Substitutions in a minibinder against a Trichococcus NifU domain protein

The target was the NIF system FeS cluster assembly NifU N-terminal domain-containing protein from Trichococcus.

Target sequence: MEKKDLELILANFGPKKEFIGDGYFRIRDKGNEHYEIAYLVSACCGTTNYFPQIAVHVEGDKVVPDSVLDLVSNPAKMLSYSPETSAVMEQELDKLCEKFLAVKNLKAGSTGTPD

Starting sequence of the 64-residue minibinder: SNPFSMPMLFGLLNDPDKGQEFLKKYSRDEIVSMMKGEGYDEDEAKRIYDKFVEMVERLLAEQQ

All structures and binding outcomes described here were predicted by computation, and none was measured.

In the first mutant, Leu60→Ala left the binder about as potent in predicted binding as the starting design. Neither side chain at this position in helix 4 made steady contact with the target, which probably explains why shortening it mattered little. The starting design remained the running best.

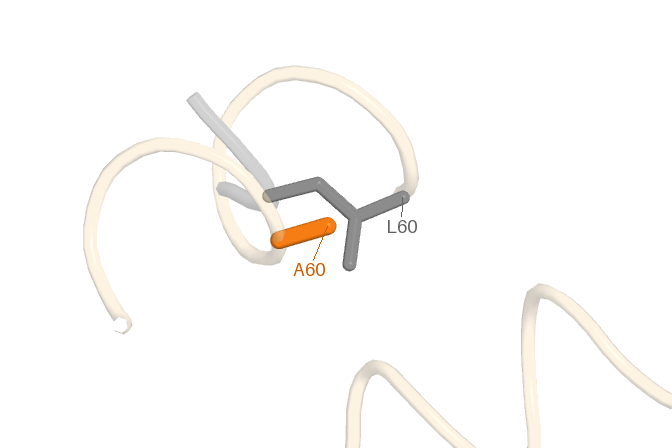
Leu60→Ala, with the old side chain in gray and the new in orange; target residues, blue in other close-ups, are too distant to be drawn. Throughout, dashed lines are the polar contacts of just the one model drawn; a bond that most other predictions lack is treated as absent in the text.

I judged the combination of Met6→Gln, Gly11→Leu, Glu44→Lys and Phe52→Ile a heavy loss for predicted binding. The binder's Glu44 had hydrogen-bonded to target Tyr50 and its Phe52 had rested against target Met78, while Met6 and Gly11 had only grazed target Ser67 and Ser80, respectively. The mutant could not be placed reliably on the target. Charge reversal at 44 or loss of the ring at 52 may have contributed, but the effects could not be separated.

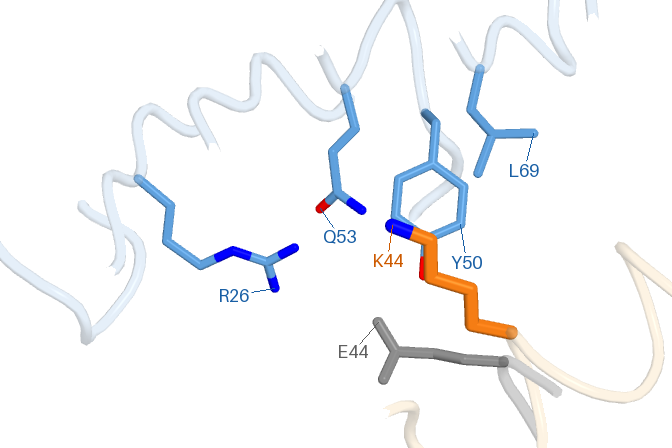
Glu44→Lys, overlaid on the earlier design's pose, with target Arg26, Tyr50, Gln53 and Leu69.

When Phe10→Trp was introduced alone, the prediction was for much looser binding. Phe10, in binder helix 1, had lain against the target's strand residues Ser67, Leu69, Met78 and Leu79, whereas tryptophan gave no dependable binding arrangement. Both side chains are aromatic, so the likely difficulty was fitting the larger indole into this mostly hydrophobic site.

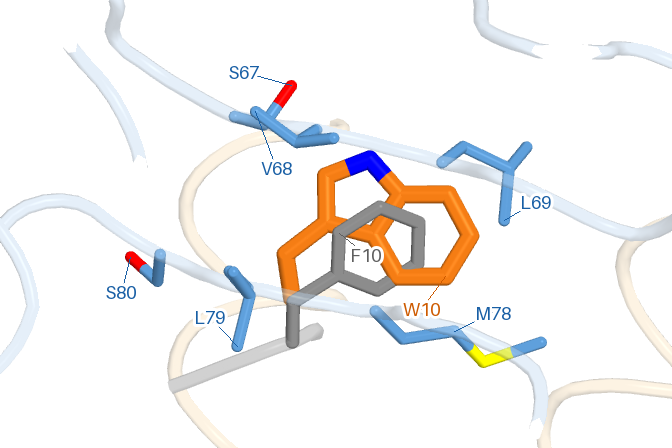
Phe10→Trp with target Ser67, Leu69, Met78 and Leu79.

Together, Pro7→His, Phe10→Ile, Glu38→Tyr and Lys51→Leu rendered the binder far less potent in modelled binding than the running best. Binder Pro7 had sat against target Asp66 and Ser67, with a backbone hydrogen bond to Ser80. The backbone of binder Glu38 had bonded to target Lys30, and binder Lys51 had lain along target Leu71, Ala76 and Met78. The mutant's position was too uncertain to assign new contacts. Loss of the Phe10 ring was one plausible cause among several.

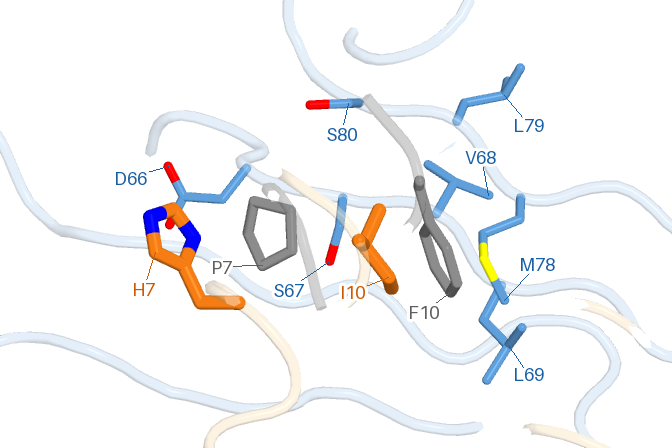
Phe10→Ile and Pro7→His with target Asp66, Ser67, Leu69, Met78 and Ser80.

I counted Pro7→Gln, Gly11→Thr, Phe52→Met and Met55→Trp as a large setback for expected binding. Binder positions 7 and 11 had adjoined target Ser80, while Phe52 and Met55 of helix 4 had both leaned on target Met78. No trustworthy complex emerged for the mutant. Added bulk at 11 or 55 may have crowded the interface, though neither substitution was examined alone.

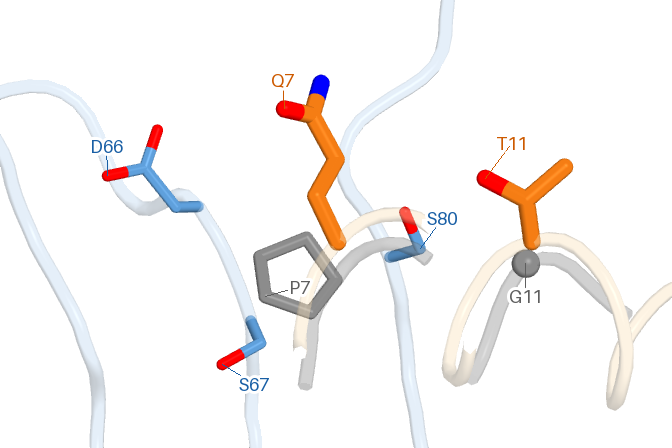
Pro7→Gln and Gly11→Thr, overlaid on the earlier design's pose, with target Asp66, Ser67 and Ser80.

Introducing Leu13→His, Glu44→Arg, Arg47→Thr and Ile48→Met gave much looser computed binding. Binder Leu13 had touched target Met78. In helix 4, Glu44 had bonded to target Tyr50, Arg47 had bonded to the backbone of target Thr48 and rested on Leu71, and Ile48 had covered target Tyr50 and Leu69. The mutant had no well-defined placement, perhaps because polar and hydrophobic contacts were disturbed at once.

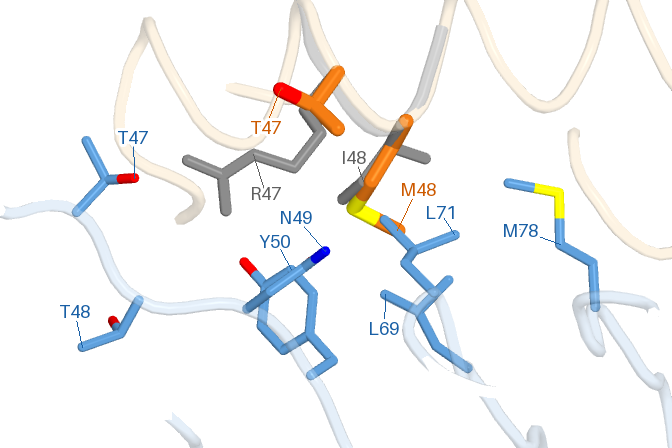
Arg47→Thr and Ile48→Met, overlaid on the earlier design's pose, with target Thr48, Tyr50, Leu69 and Leu71.

Asn2→Leu left predicted potency roughly equal to that of the running best. This loop residue near the binder's N-terminus had no persistent target contact in either form, so the added hydrophobic surface apparently found no partner. It was not retained.

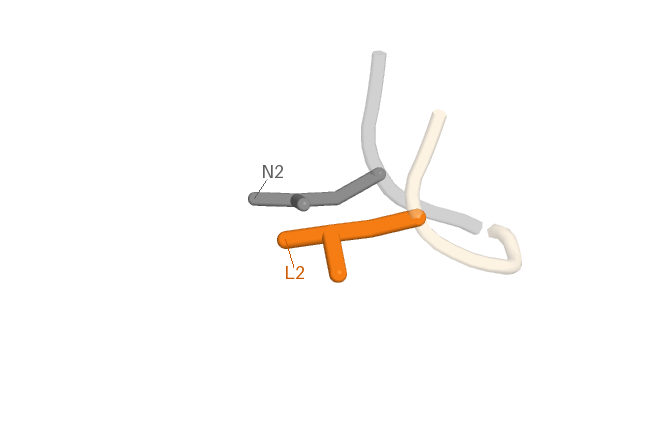
Asn2→Leu, with no target residue near enough to be drawn.

I rated Pro7→Tyr, Glu38→Leu, Tyr40→Ile and Ile48→Leu a severe loss for predicted binding. Binder positions 7 and 38 had made backbone hydrogen bonds to target Ser80 and Lys30, the loop residue Tyr40 had bonded to target Gln53, and Ile48 had met target Tyr50 and Leu69. Isoleucine has no hydroxyl to replace that of Tyr40, but without a reliable model of the new complex, no single substitution could be blamed.

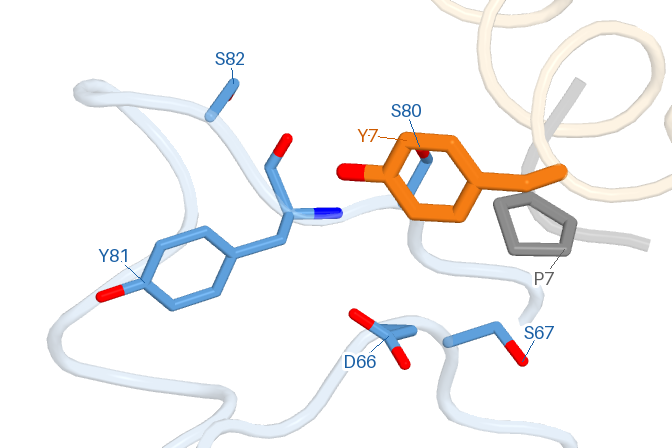
Pro7→Tyr, overlaid on the earlier design's pose, with target Asp66, Ser67, Ser80 and Tyr81.

When Glu38→Leu was introduced by itself, tighter binding was predicted, and this mutant became the running best. Position 38, in binder helix 3, kept its backbone hydrogen bond to target Lys30, so the contacts did not explain the gain. Removing a negative charge in the vicinity of target Glu36 may have helped. The same substitution had been present in the preceding mutant, showing how a combination can conceal a useful change.

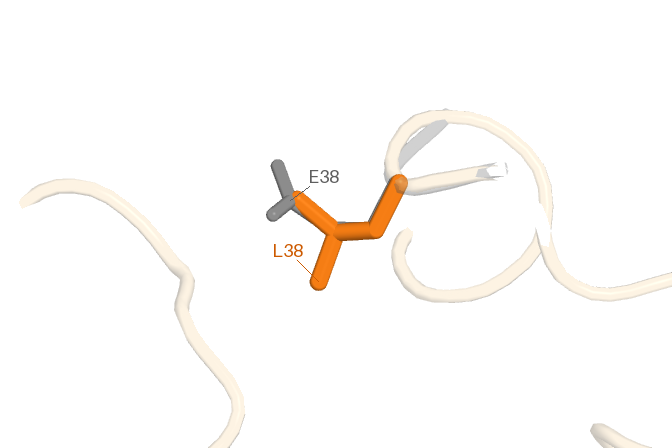
Glu38→Leu, with no target residue near enough to be drawn.

Leu13→Ser made the binder far less potent than the running best in the prediction. Leucine in helix 1 had packed against target Met78, which the small, polar serine scarcely reached. Binder Phe10 gained contact with target Val68, and binder Asn14 formed a hydrogen bond to the backbone of target Met78, but these apparently could not replace the lost hydrophobic cover.

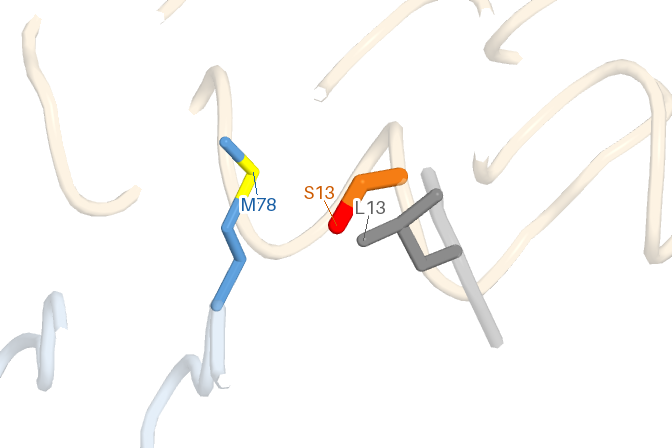
Leu13→Ser with target Met78.

I considered Met6→Phe, Tyr40→Gln, Arg47→Ala and Lys51→Arg a loss for modelled binding. Binder Phe6 merely brushed target Glu36, Gln53 and Ser67. Gln40 hydrogen-bonded to target Tyr50, where tyrosine had packed against that ring and bonded to target Gln53. Ala47 lost the bond to target Thr48 and most of its contact with Leu71. Arg51 added hydrogen bonds to the target backbone at Leu71 and Ser73 but, like binder Met55, ceased to pack against target Met78. The backbone of binder Gly39 also gained a bond to target Arg28. The new hydrogen bonds seemed not to make up for the contacts surrendered.

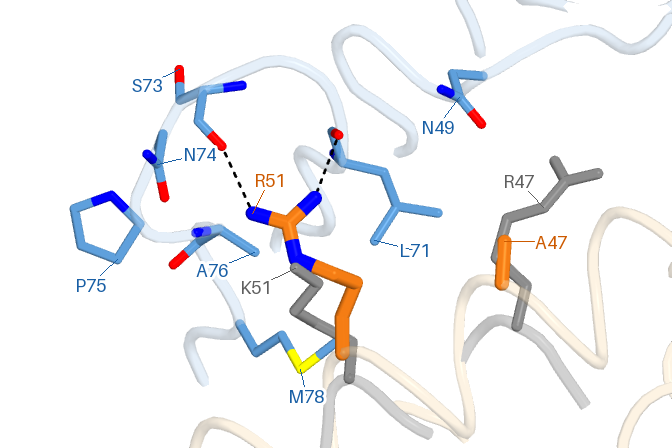
Lys51→Arg and Arg47→Ala with target Asn49, Leu71, Ser73, Ala76 and Met78.

With Met6→Asn, Pro7→Asp, Leu13→Val and Glu44→Trp introduced, binding was expected to be much looser. The mutant could not be positioned with any certainty. Judging from the earlier contacts, Asp7 may have repelled target Asp66, Val13 may have fallen short of target Met78, and Trp44 may have disrupted the hydrogen bond and packing with target Tyr50.

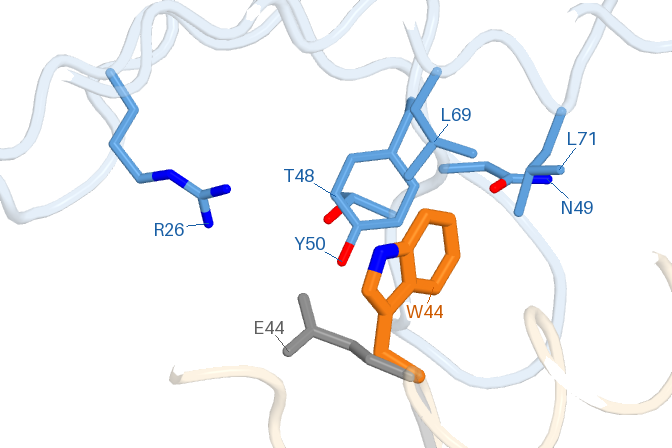
Glu44→Trp, overlaid on the earlier design's pose, with target Arg26, Tyr50, Leu69 and Leu71.

Pro7→Lys rendered the binder more potent in predicted binding, and it joined Leu38 in the running best. Lysine preserved the packing against target Asp66 and the backbone hydrogen bond to Ser80, while giving up the packing against Ser67. A positive charge beside the target's aspartate offered a plausible explanation, although no salt bridge was seen. Histidine, glutamine, tyrosine and aspartate had appeared here only in combinations, so their individual effects were unknown.

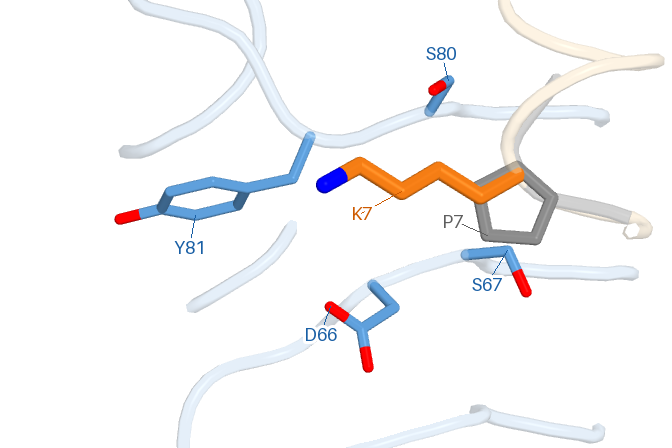
Pro7→Lys with target Asp66, Ser67, Ser80 and Tyr81.

I judged Gly19→Ala, Met35→Ile, Arg47→Asn and Phe52→Tyr a win for computed binding, and all four were carried forward. Binder positions 19 and 35, in helices 2 and 3, had no steady target contact before or after. Arg47 by now only skimmed target Asn49 and Leu71, as did asparagine, and Tyr52 maintained the aromatic contact with target Met78. Binder Glu44 gained packing against target Tyr50, whereas Leu13 lost its packing against target Met78, and Lys51 its packing against target Ala76 and Met78. These shifts did not readily explain the gain. Alanine may have stabilized helix 2, but no substitution could be credited individually.

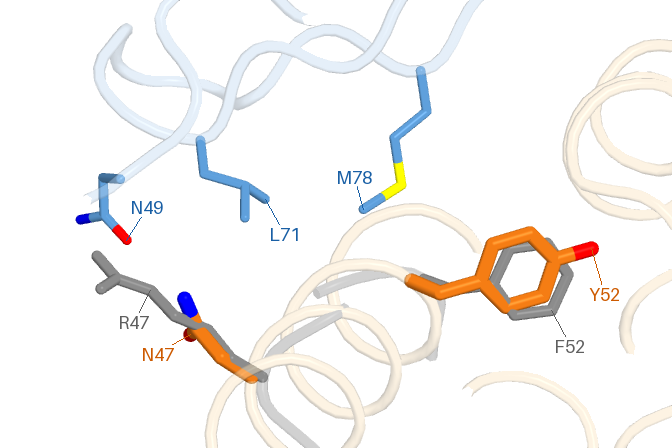
Arg47→Asn and Phe52→Tyr with target Asn49, Leu71 and Met78.

When Met55→Ile was introduced, predicted binding held about steady. Methionine in helix 4 had lightly touched the target loop at Pro75 and Ala76. Isoleucine settled against target Ala76 and Met78, and binder Lys51 regained its contact with target Ala76. The extra packing brought no evident advantage, and the running best kept Met55.

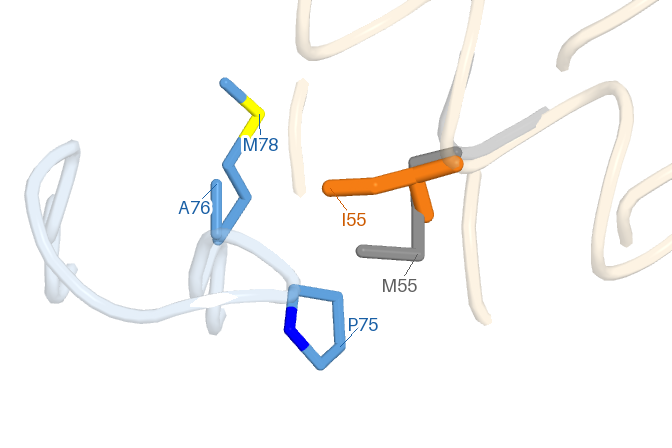
Met55→Ile with target Pro75, Ala76 and Met78.

Ile48→Val left the binder less potent in modelled binding than the running best. Isoleucine had packed against target Leu69, whereas valine made only glancing contact with target Leu69, Leu71 and Met78. Both are hydrophobic and β-branched, which suggested that the reach of isoleucine's extra carbon mattered.

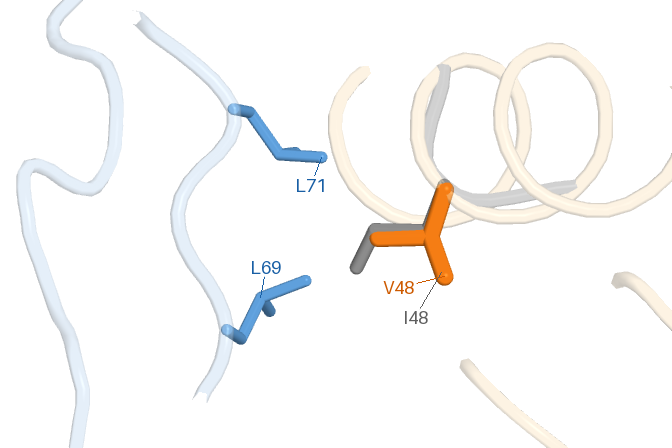
Ile48→Val with target Leu69 and Leu71.

I counted Met6→Leu, Leu38→Asp, Ile48→Val and Arg58→Val as a major loss for predicted binding. Binder position 6 stayed in marginal contact, and Val58 lost the packing that arginine had made against target Pro75. Where Leu38 had only grazed target Lys30 and Glu36, Asp38 formed a salt bridge and a backbone hydrogen bond with Lys30. Val48 did reach target Leu69 here, although it had been unfavorable alone. The return of an acid at 38 may have added to the cost despite the salt bridge, in keeping with the earlier benefit of replacing glutamate.

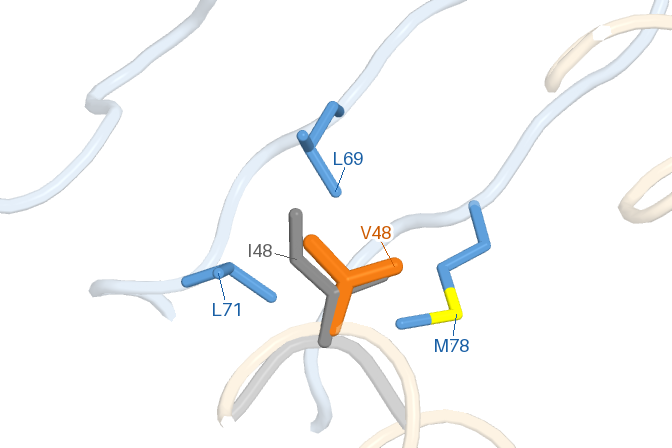
Ile48→Val with target Leu69, Leu71 and Met78.

The best design overall therefore carried Pro7→Lys, Gly19→Ala, Met35→Ile, Glu38→Leu, Arg47→Asn and Phe52→Tyr. It was predicted to bind far better than the starting design, and its interface was modelled with confidence.

Final sequence: SNPFSMKMLFGLLNDPDKAQEFLKKYSRDEIVSMIKGLGYDEDEAKNIYDKYVEMVERLLAEQQ

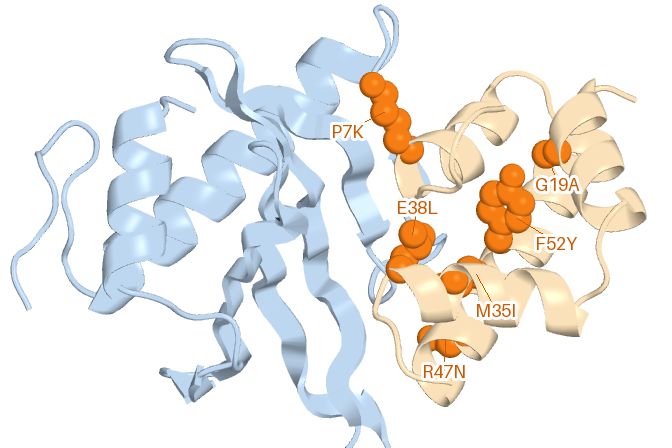
The whole final complex, with the target in pale blue, the binder in pale orange and the side chains that differ from the start as orange spheres.

The predictions favored a binder that covered the target's hydrophobic strand residues Leu69, Met78 and Leu79 with closely fitting side chains. On the binder, this meant phenylalanine rather than tryptophan at 10, leucine rather than serine at 13, and isoleucine rather than valine at 48, with an aromatic ring at 52 in every running best. Around this patch, binder Tyr40 and Glu44 hydrogen-bonded to target Gln53 and Tyr50, while the long side chains of binder Lys51 and Arg58 rested on target Leu71 and Pro75, although none of these positions was varied alone. Lysine at binder position 7, beside target Asp66, and leucine in place of an acid at 38 each improved predicted binding on their own. The predictions argued against enlarging Phe10, trimming Leu13 or Ile48, or replacing several well-engaged residues at once, and an added hydrogen bond or salt bridge did not by itself signal a better design.